# Editing a nanobody against a Zn-ribbon OB-fold protein

The target was a Zn-ribbon domain-containing OB-fold protein from Actinomycetes.

Target sequence: MLLDDHPELMPPMTEANRPYWEGCNANELRLQCCSDCATWRFPESPICPNCLGSRSEWLAVSGEATVFSWVVMHQKYFAAVADQAPYLVAMVRLAEGPMMVTTLDIDPADLSIDQPVSLAFRRATATQQIPMFTAVSR

Starting nanobody, numbered sequentially along the chain: QVQLVESGGGLVQAGGSLRLSCVVSGSDISDALMGWYRQAPGKQRELVAAITSRGGTNYVDSVKGRFTISKDNAKKTVYLQMNSLKPEDTADYFCNLASPSLGGGQVWGQGTQVTVSS

Predicted starting complex, target first:
């Protein structure tokens, strides 16, 4: 379902995180990497959580990740997506360290902790993609 | 254009040491994020160590205190000194360069195998 009529369901798109969203439309997951200590972080922040430095660069991550946890959403919490229940909300750990909440294109019956997954993108609005993760192809 | 070539892998007994090298051609490395990733059989690739353009370093917890990343900008070479090696360090090790840009991406080497026997 495209979210063009439901902008409140999109994560905030700000000047501070513009490189993230531009990356999504270029099929890259761009995150901040601290210029002082190489710590990757998400979501965006002006200050490194490890060294408190203020310098960072936006760089594409590898796209490799593992499943940390998930829930199957059986409740219809949002009217705009109520007809999509049940649906999967997952936390993944990226190879570069950060965790992020995302969706998986995997049957919940087939999921396991630490399962490898790979970055993909899906259209969220007519003009904006968002990241998601899929099973690793062999 | 840009190529990364790893060397220095091999077979070593537990408790031993190895030094990996990654030579970059076709690009300067002075302003790049350089990293070492590893991949054990059947597992996803993980970041092991990284060094920024400013010389800052980071390590995954399992290697902290045992591995050291360094670089020589003039030789366009990145190193990973691996001490006190354990069987669980057995993997293919890959050098990685990430360019800073709005359209940035990563460049990978072909990998070098490290096998640590007990």
């Amino acid at each position: 379902m495209l979210l063009d009529d439901h902008p409140e369901l999109m994560p905030p798109m700000t000047e501070a995180n513009r490189p993230y969203w531009e990356g999504c439309n270029a099929n890259e997951l761009r995150l901040q990497c601290c210029s002082d200590c190489a710590t990757w972080r998400f979501p965006e922040s002006p200050i490194c959580p490890n060294c408190l430095g203020s310098r960072s660069e936006w760089l594409a991550v590898s796209g490799e990740a593992t499943v940390f946890s998930w829930v199957v959403m059986h409740q219809k919490y949002f009217a705009a997506v109520a007809d999509q229940a049940p649906y999967l909300v997952a936390m993944v750990r990226l190879a570069e360290g950060p965790m992020m909440v995302t969706t998986l294109d995997i049957d919940p019956a087939d999921l396991s902790i630490d399962q490898p997954v790979s970055l993909a993108f899906r259209r969220a609005t007519a003009t904006q993609q968002i990241p998601m993760f899929t099973a690793v192809s062999r | 254009q840009v190529q990364l070539v790893e060397s220095g892998g091999g077979l070593v007994q537990a408790g031993g040491s190895l030094r990996l090298s990654c030579v970059v051609s076709g690009s300067d490395i002075s302003d790049a994020l350089m990293g070492w990733y590893r991949q054990a059989p059947g597992k996803q690739r993980e970041l092991v160590a990284a060094i920024t353009s400013r010389g800052g370093t980071n390590y995954v917890d399992s290697v902290k205190g045992r591995f050291t990343i360094s670089k020589d900008n003039a030789k366009k070479t990145v190193y990973l000194q691996m001490n006190s090696l354990k069987p669980e360090d057995t993997a293919d090790y890959f050098c990685n360069l990430a360019s800073p840009s709005l359209g940035g991406g990563q460049v990978w080497g072909q990998g070098t195998q490290v096998t640590v026997s007990s």

All structures and effects on binding were computed, not measured.

## CDR2 and the target's Ser35–Thr39 segment

The first step combined N58A in CDR2 with S99V in CDR3. Binder Asn58 had rested on target Ala38 and hydrogen-bonded to Thr39 and the Cys37 backbone, while binder Ser99 only grazed target Leu59. The variant was expected to be a much weaker binder. It could not be placed reliably on the target, and neither edit could be blamed separately.

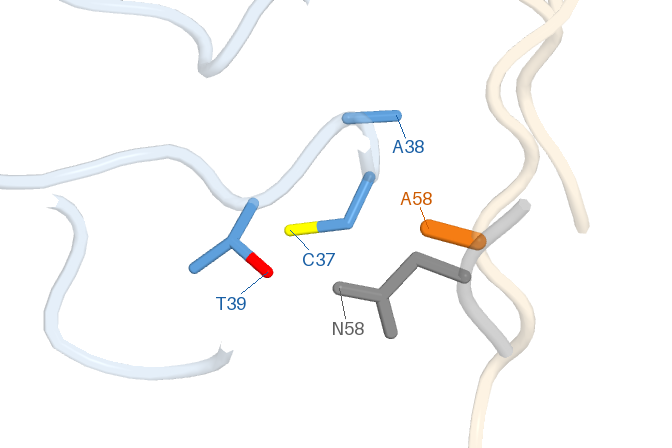
N58A is shown beside target Cys37, Ala38 and Thr39, with the old side chain gray, the new one orange and the target residues blue. Dashes in these pictures mark polar contacts in a single prediction; the description keeps to bonds found in a majority of the models.

T57V replaced a CDR2 threonine that brushed target Asp36, Cys37 and Ala38. The modelled interaction was about the same, and the parent sequence was kept. The similarly shaped valine just reached target Cys37, suggesting that the hydroxyl had contributed little.

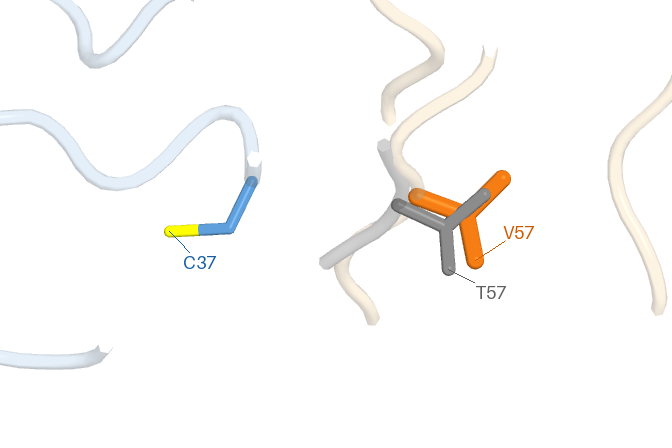
T57V is shown with target Cys37.

R54K changed a CDR2 arginine that formed a salt bridge with target Asp36 and lay against target Ser35 and the like-charged Arg55. The modelled interaction became much weaker, and no dependable pose emerged. Since lysine kept the positive charge, the site probably relied on arginine's reach or its flat guanidinium group, which can donate several hydrogen bonds.

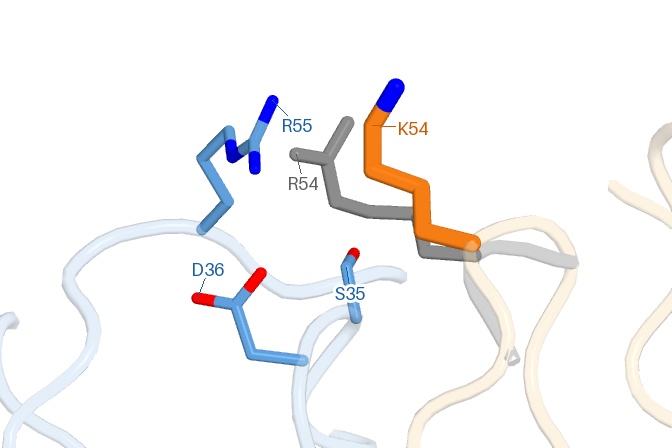
R54K is shown with target Ser35, Asp36 and Arg55.

## The margins of CDR3 and CDR2

L102Y altered a CDR3 leucine that had no lasting contact with the target. The variant was roughly level by the score and was not adopted. Tyrosine found no partner either, and a salt bridge from framework Arg45 to target Glu64 disappeared at no evident cost.

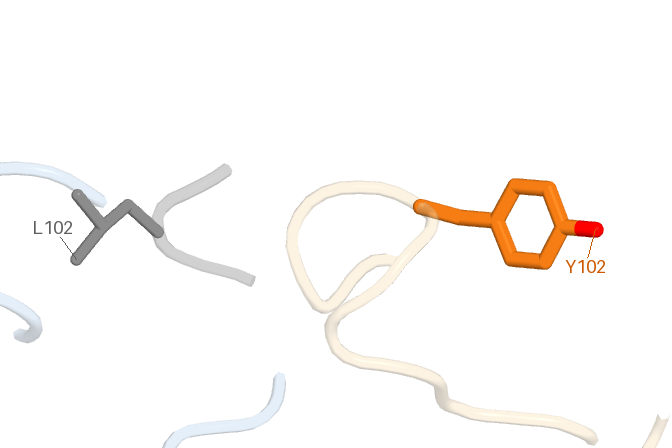
L102Y is shown with the old binder laid onto the new pose and no target residue near enough to draw.

G56L put a side chain on a CDR2 glycine that skimmed target Asp36, Cys37 and Ala38. This design was far inferior by the score. Its pose was uncertain, but leucine may have crowded the target or disturbed a turn that needed glycine's flexibility.

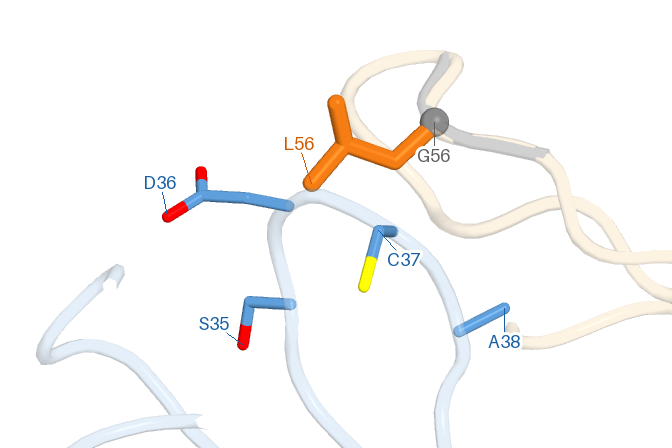
G56L is shown laid onto the earlier pose, beside target Ser35, Asp36, Cys37 and Ala38.

L102D gave a negative charge to the position held by the unengaged binder Leu102. Predicted binding hardly changed, and the parent sequence stayed. Aspartate, like tyrosine, made no stable contact, so this position probably lay outside the interface.

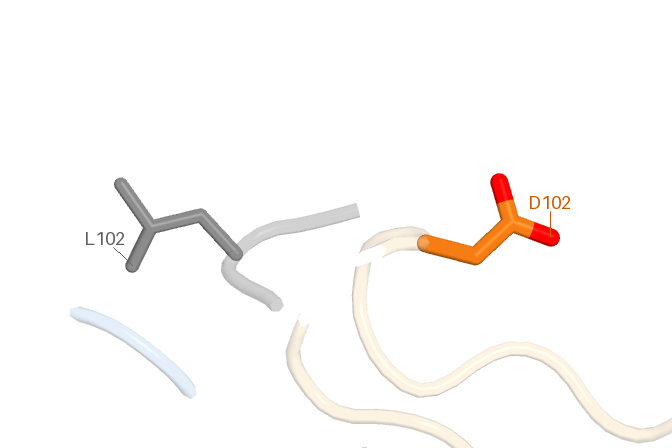
L102D is shown with the old binder laid onto the new pose and no target residue within drawing range.

## CDR1 and the target's strands

L33F enlarged a CDR1 leucine that sat against target Cys33, Trp40 and Leu59. The variant was expected to be a stronger binder and became the parent sequence. Phenylalanine kept target Cys33 and Leu59 and exchanged Trp40 for Ser35 and Glu57, while binder Pro100 lost its packing with target Leu59. The broad ring probably covered this surface better than a branched side chain could.

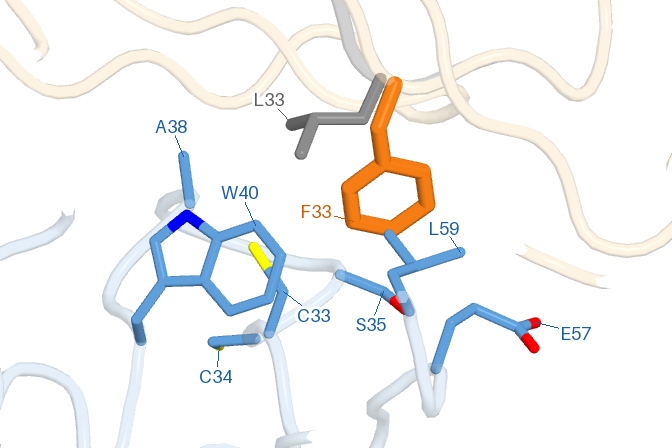
L33F is shown among target residues including Cys33, Ser35, Trp40, Glu57 and Leu59.

## CDR2 and CDR3 along the target's backbone

The next step paired G56R with Q106T. Binder Gly56 lightly touched target Asp36 through Ala38, while CDR3 Gln106 lay against target Ala60 and Val61 and hydrogen-bonded to the backbone of Ala60 and Ser62. The modelled interaction became much weaker, with no trustworthy pose. The earlier leucine result made the loss of glycine a plausible cause, although threonine could also have contributed.

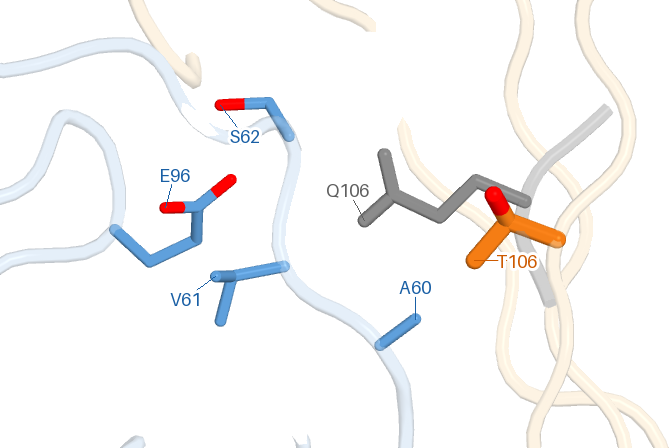
Q106T is shown with target Ala60, Val61, Ser62 and Glu96.

N58L was then combined with G105R. In this parent sequence, binder Asn58 touched target Ala38 and hydrogen-bonded to Thr39, and CDR3 Gly105 grazed target Glu28 and Ala60. The pair was far inferior by the score. Leucine kept the packing but could not make the hydrogen bond. Arginine gained a salt bridge to target Glu28, yet binder Gln106 lost its packing on target Ala60 and its bond to Ser62. The new charge pair apparently did not compensate for the other changes.

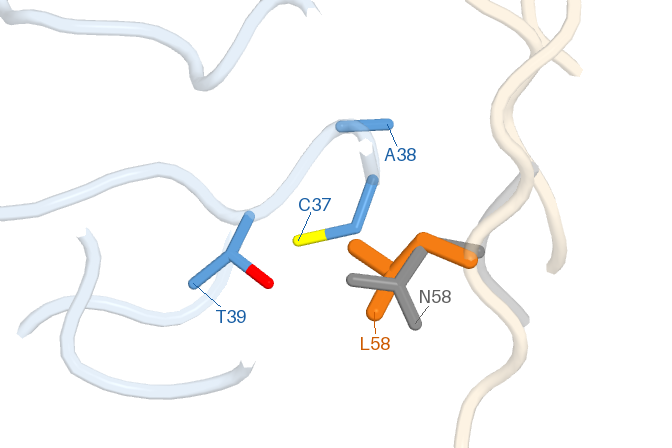
N58L is shown with target Cys37, Ala38 and Thr39.

S99N and Q106N came together in CDR3, where Ser99 brushed target Leu59 and Gln106 engaged target Ala60 through Ser62. The modelled interaction grew stronger, and both edits entered the parent sequence. Binder Asn106 hydrogen-bonded to the backbone of target Ala60 and Val61, binder Asn99 made no lasting contact, and binder Pro100 regained target Leu59. The shorter amide may have seated the loop better, but neither edit was tested alone.

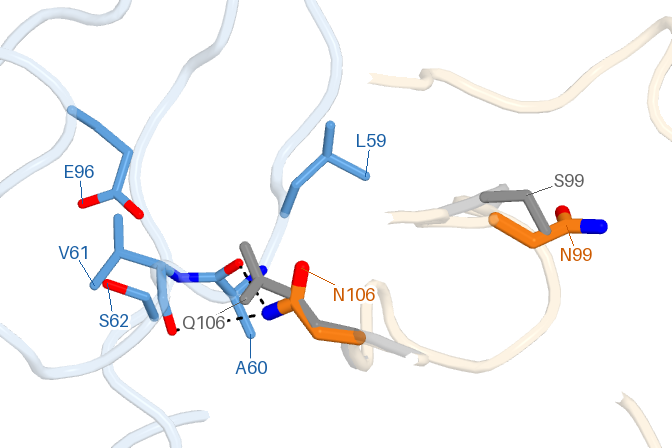
Q106N and S99N are shown with target Leu59, Ala60, Val61, Ser62 and Glu96.

N58D and G105D replaced the asparagine contacting target Ala38 and Thr39 and the glycine near target Glu28 and Ala60. The result was expected to be a much weaker binder. Binder Asp58 preserved both contacts, Asp105 had no steady partner, and Gly104 lost a backbone hydrogen bond to target Ala60. That loss, or extra negative charge near the target's acidic residues, might have been responsible.

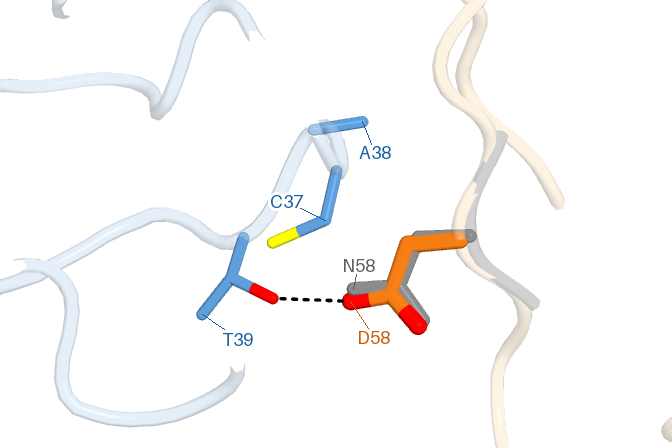
N58D is shown with target Cys37, Ala38 and Thr39.

N99P changed a CDR3 asparagine with no persistent target contact. The variant was inferior by the score. Proline made no steady contact either, but its rigid ring probably reshaped the loop. Binder Pro100 left target Glu57 and binder Gly104 lost its bond to target Ala60, although the binder's Gly105 backbone gained one to target Glu28.

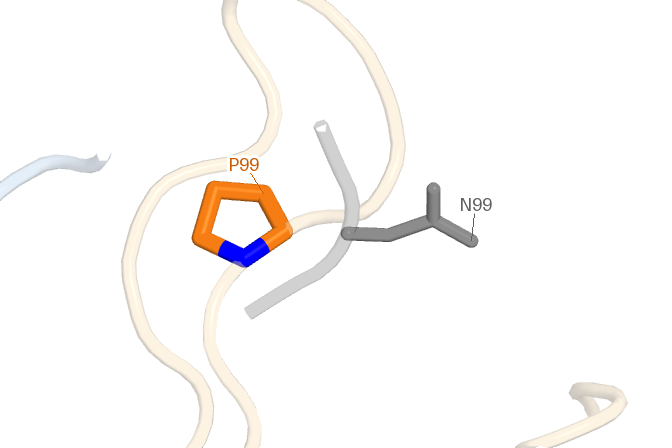
N99P is shown with no target residue close enough to draw.

N58Y, made alone, replaced the binder asparagine that touched target Ala38 and bonded to Thr39. The modelled interaction became much weaker. Tyrosine retained only the Ala38 contact. Elsewhere, binder Phe33 moved from target Ser35 and Glu57 to Trp40, and the binder's Arg45 backbone lost its bond to target Glu64. Such distant changes suggested that the bulky ring had shifted the whole nanobody.

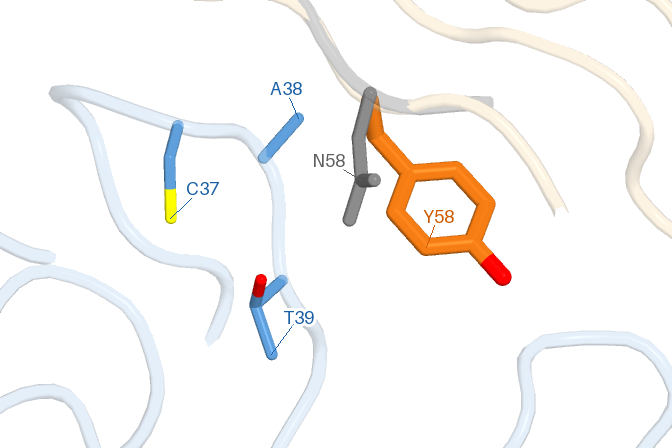
N58Y is shown with target Cys37, Ala38 and Thr39.

## The surface around target Cys33, Val61 and Ala38

F33L restored leucine in CDR1, where phenylalanine had covered target Cys33, Ser35, Glu57 and Leu59. The variant was expected to be a weaker binder. Leucine returned to target Cys33, Trp40 and Leu59, supporting the inference that the aromatic ring fitted better, even with the edited CDR3.

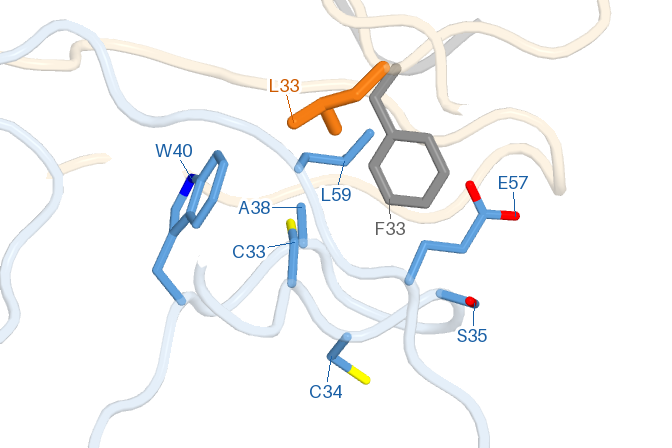
F33L is shown among target residues including Cys33, Ser35, Trp40, Glu57 and Leu59.

N106W replaced the CDR3 amide bonded to the backbone of target Ala60 and Val61. By the score, this was far inferior to the parent sequence. Tryptophan spread over target Ala60, Val61 and Ser62 but kept only the Val61 hydrogen bond. Binder Phe33 and Arg45 changed as they had with N58Y, so added bulk may again have displaced the nanobody.

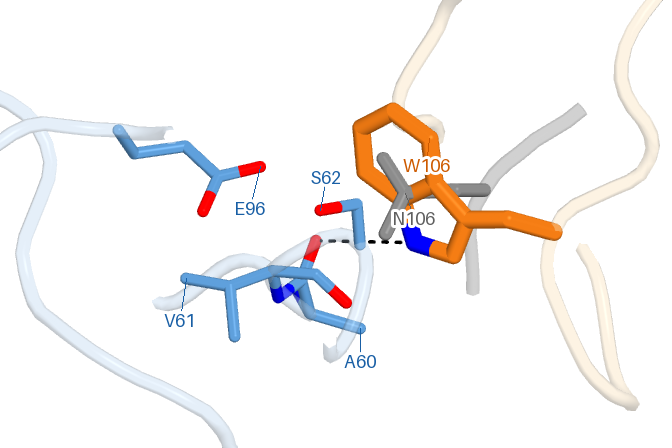
N106W is shown with target Ala60, Val61, Ser62 and Glu96, with the old binder laid onto the new pose.

A50N lengthened a CDR2 alanine that only just reached target Ala38. The modelled interaction became stronger, and the edit was kept. Binder Asn50 hydrogen-bonded to the target's Ala38 backbone, and binder Asn106 settled against target Ala60. These gains probably outweighed the loss of the bond between binder Asn58 and target Thr39.

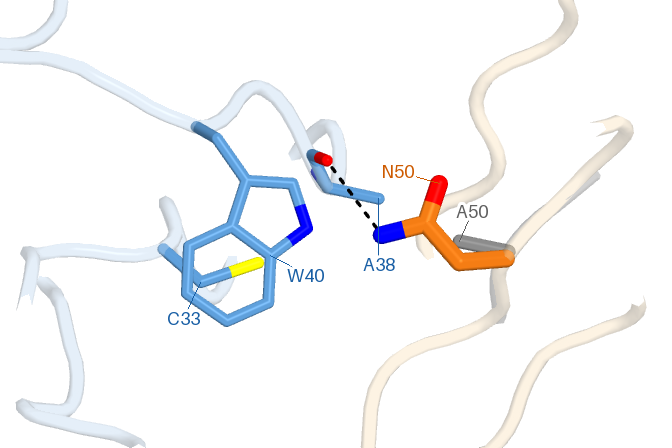
A50N is shown with target Cys33, Ala38 and Trp40.

## The whole interface

The best design carried L33F, A50N, S99N and Q106N. Its interface was confidently predicted, and it was expected to be a much stronger binder than the starting nanobody.

Final sequence: QVQLVESGGGLVQAGGSLRLSCVVSGSDISDAFMGWYRQAPGKQRELVANITSRGGTNYVDSVKGRFTISKDNAKKTVYLQMNSLKPEDTADYFCNLANPSLGGGNVWGQGTQVTVSS

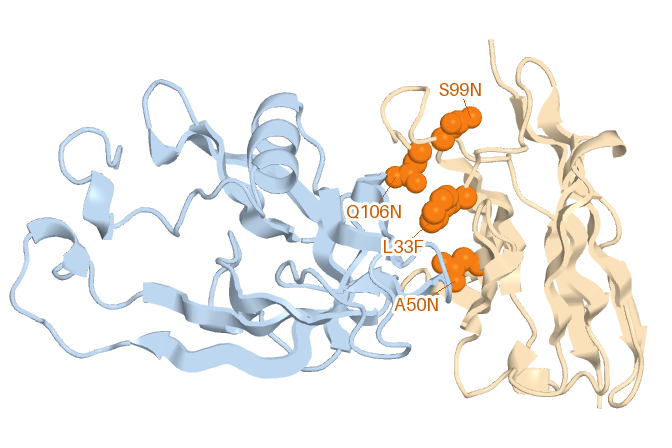
The final complex is shown with the target pale blue, the binder pale orange and the side chains that differ from the start as orange spheres.

The predictions favored phenylalanine at binder position 33, over target Cys33 and Leu59, and compact amides facing the target's backbone: Asn50 at target Ala38, and Asn106, introduced together with Asn99, at target Ala60 and Val61. They also favored keeping binder Arg54 opposite target Asp36, along with binder Gly56 and Asn58. Every variant lacking Asn58 fared far worse, though the bond to target Thr39 could not alone explain this, since the best design lacked it.

The unedited framework supplied further modelled contacts, with binder Tyr37 and Leu47 at target Glu96, binder Arg45 at target Glu64, and binder Trp108 at target Ser62. Binder position 102 tolerated both an aromatic and an acidic residue. The predictions disfavored lysine at 54, large side chains at 56, bulky rings at 58 or 106 and proline at 99. Charges at 105 also fared poorly, but were tried only alongside edits at 58.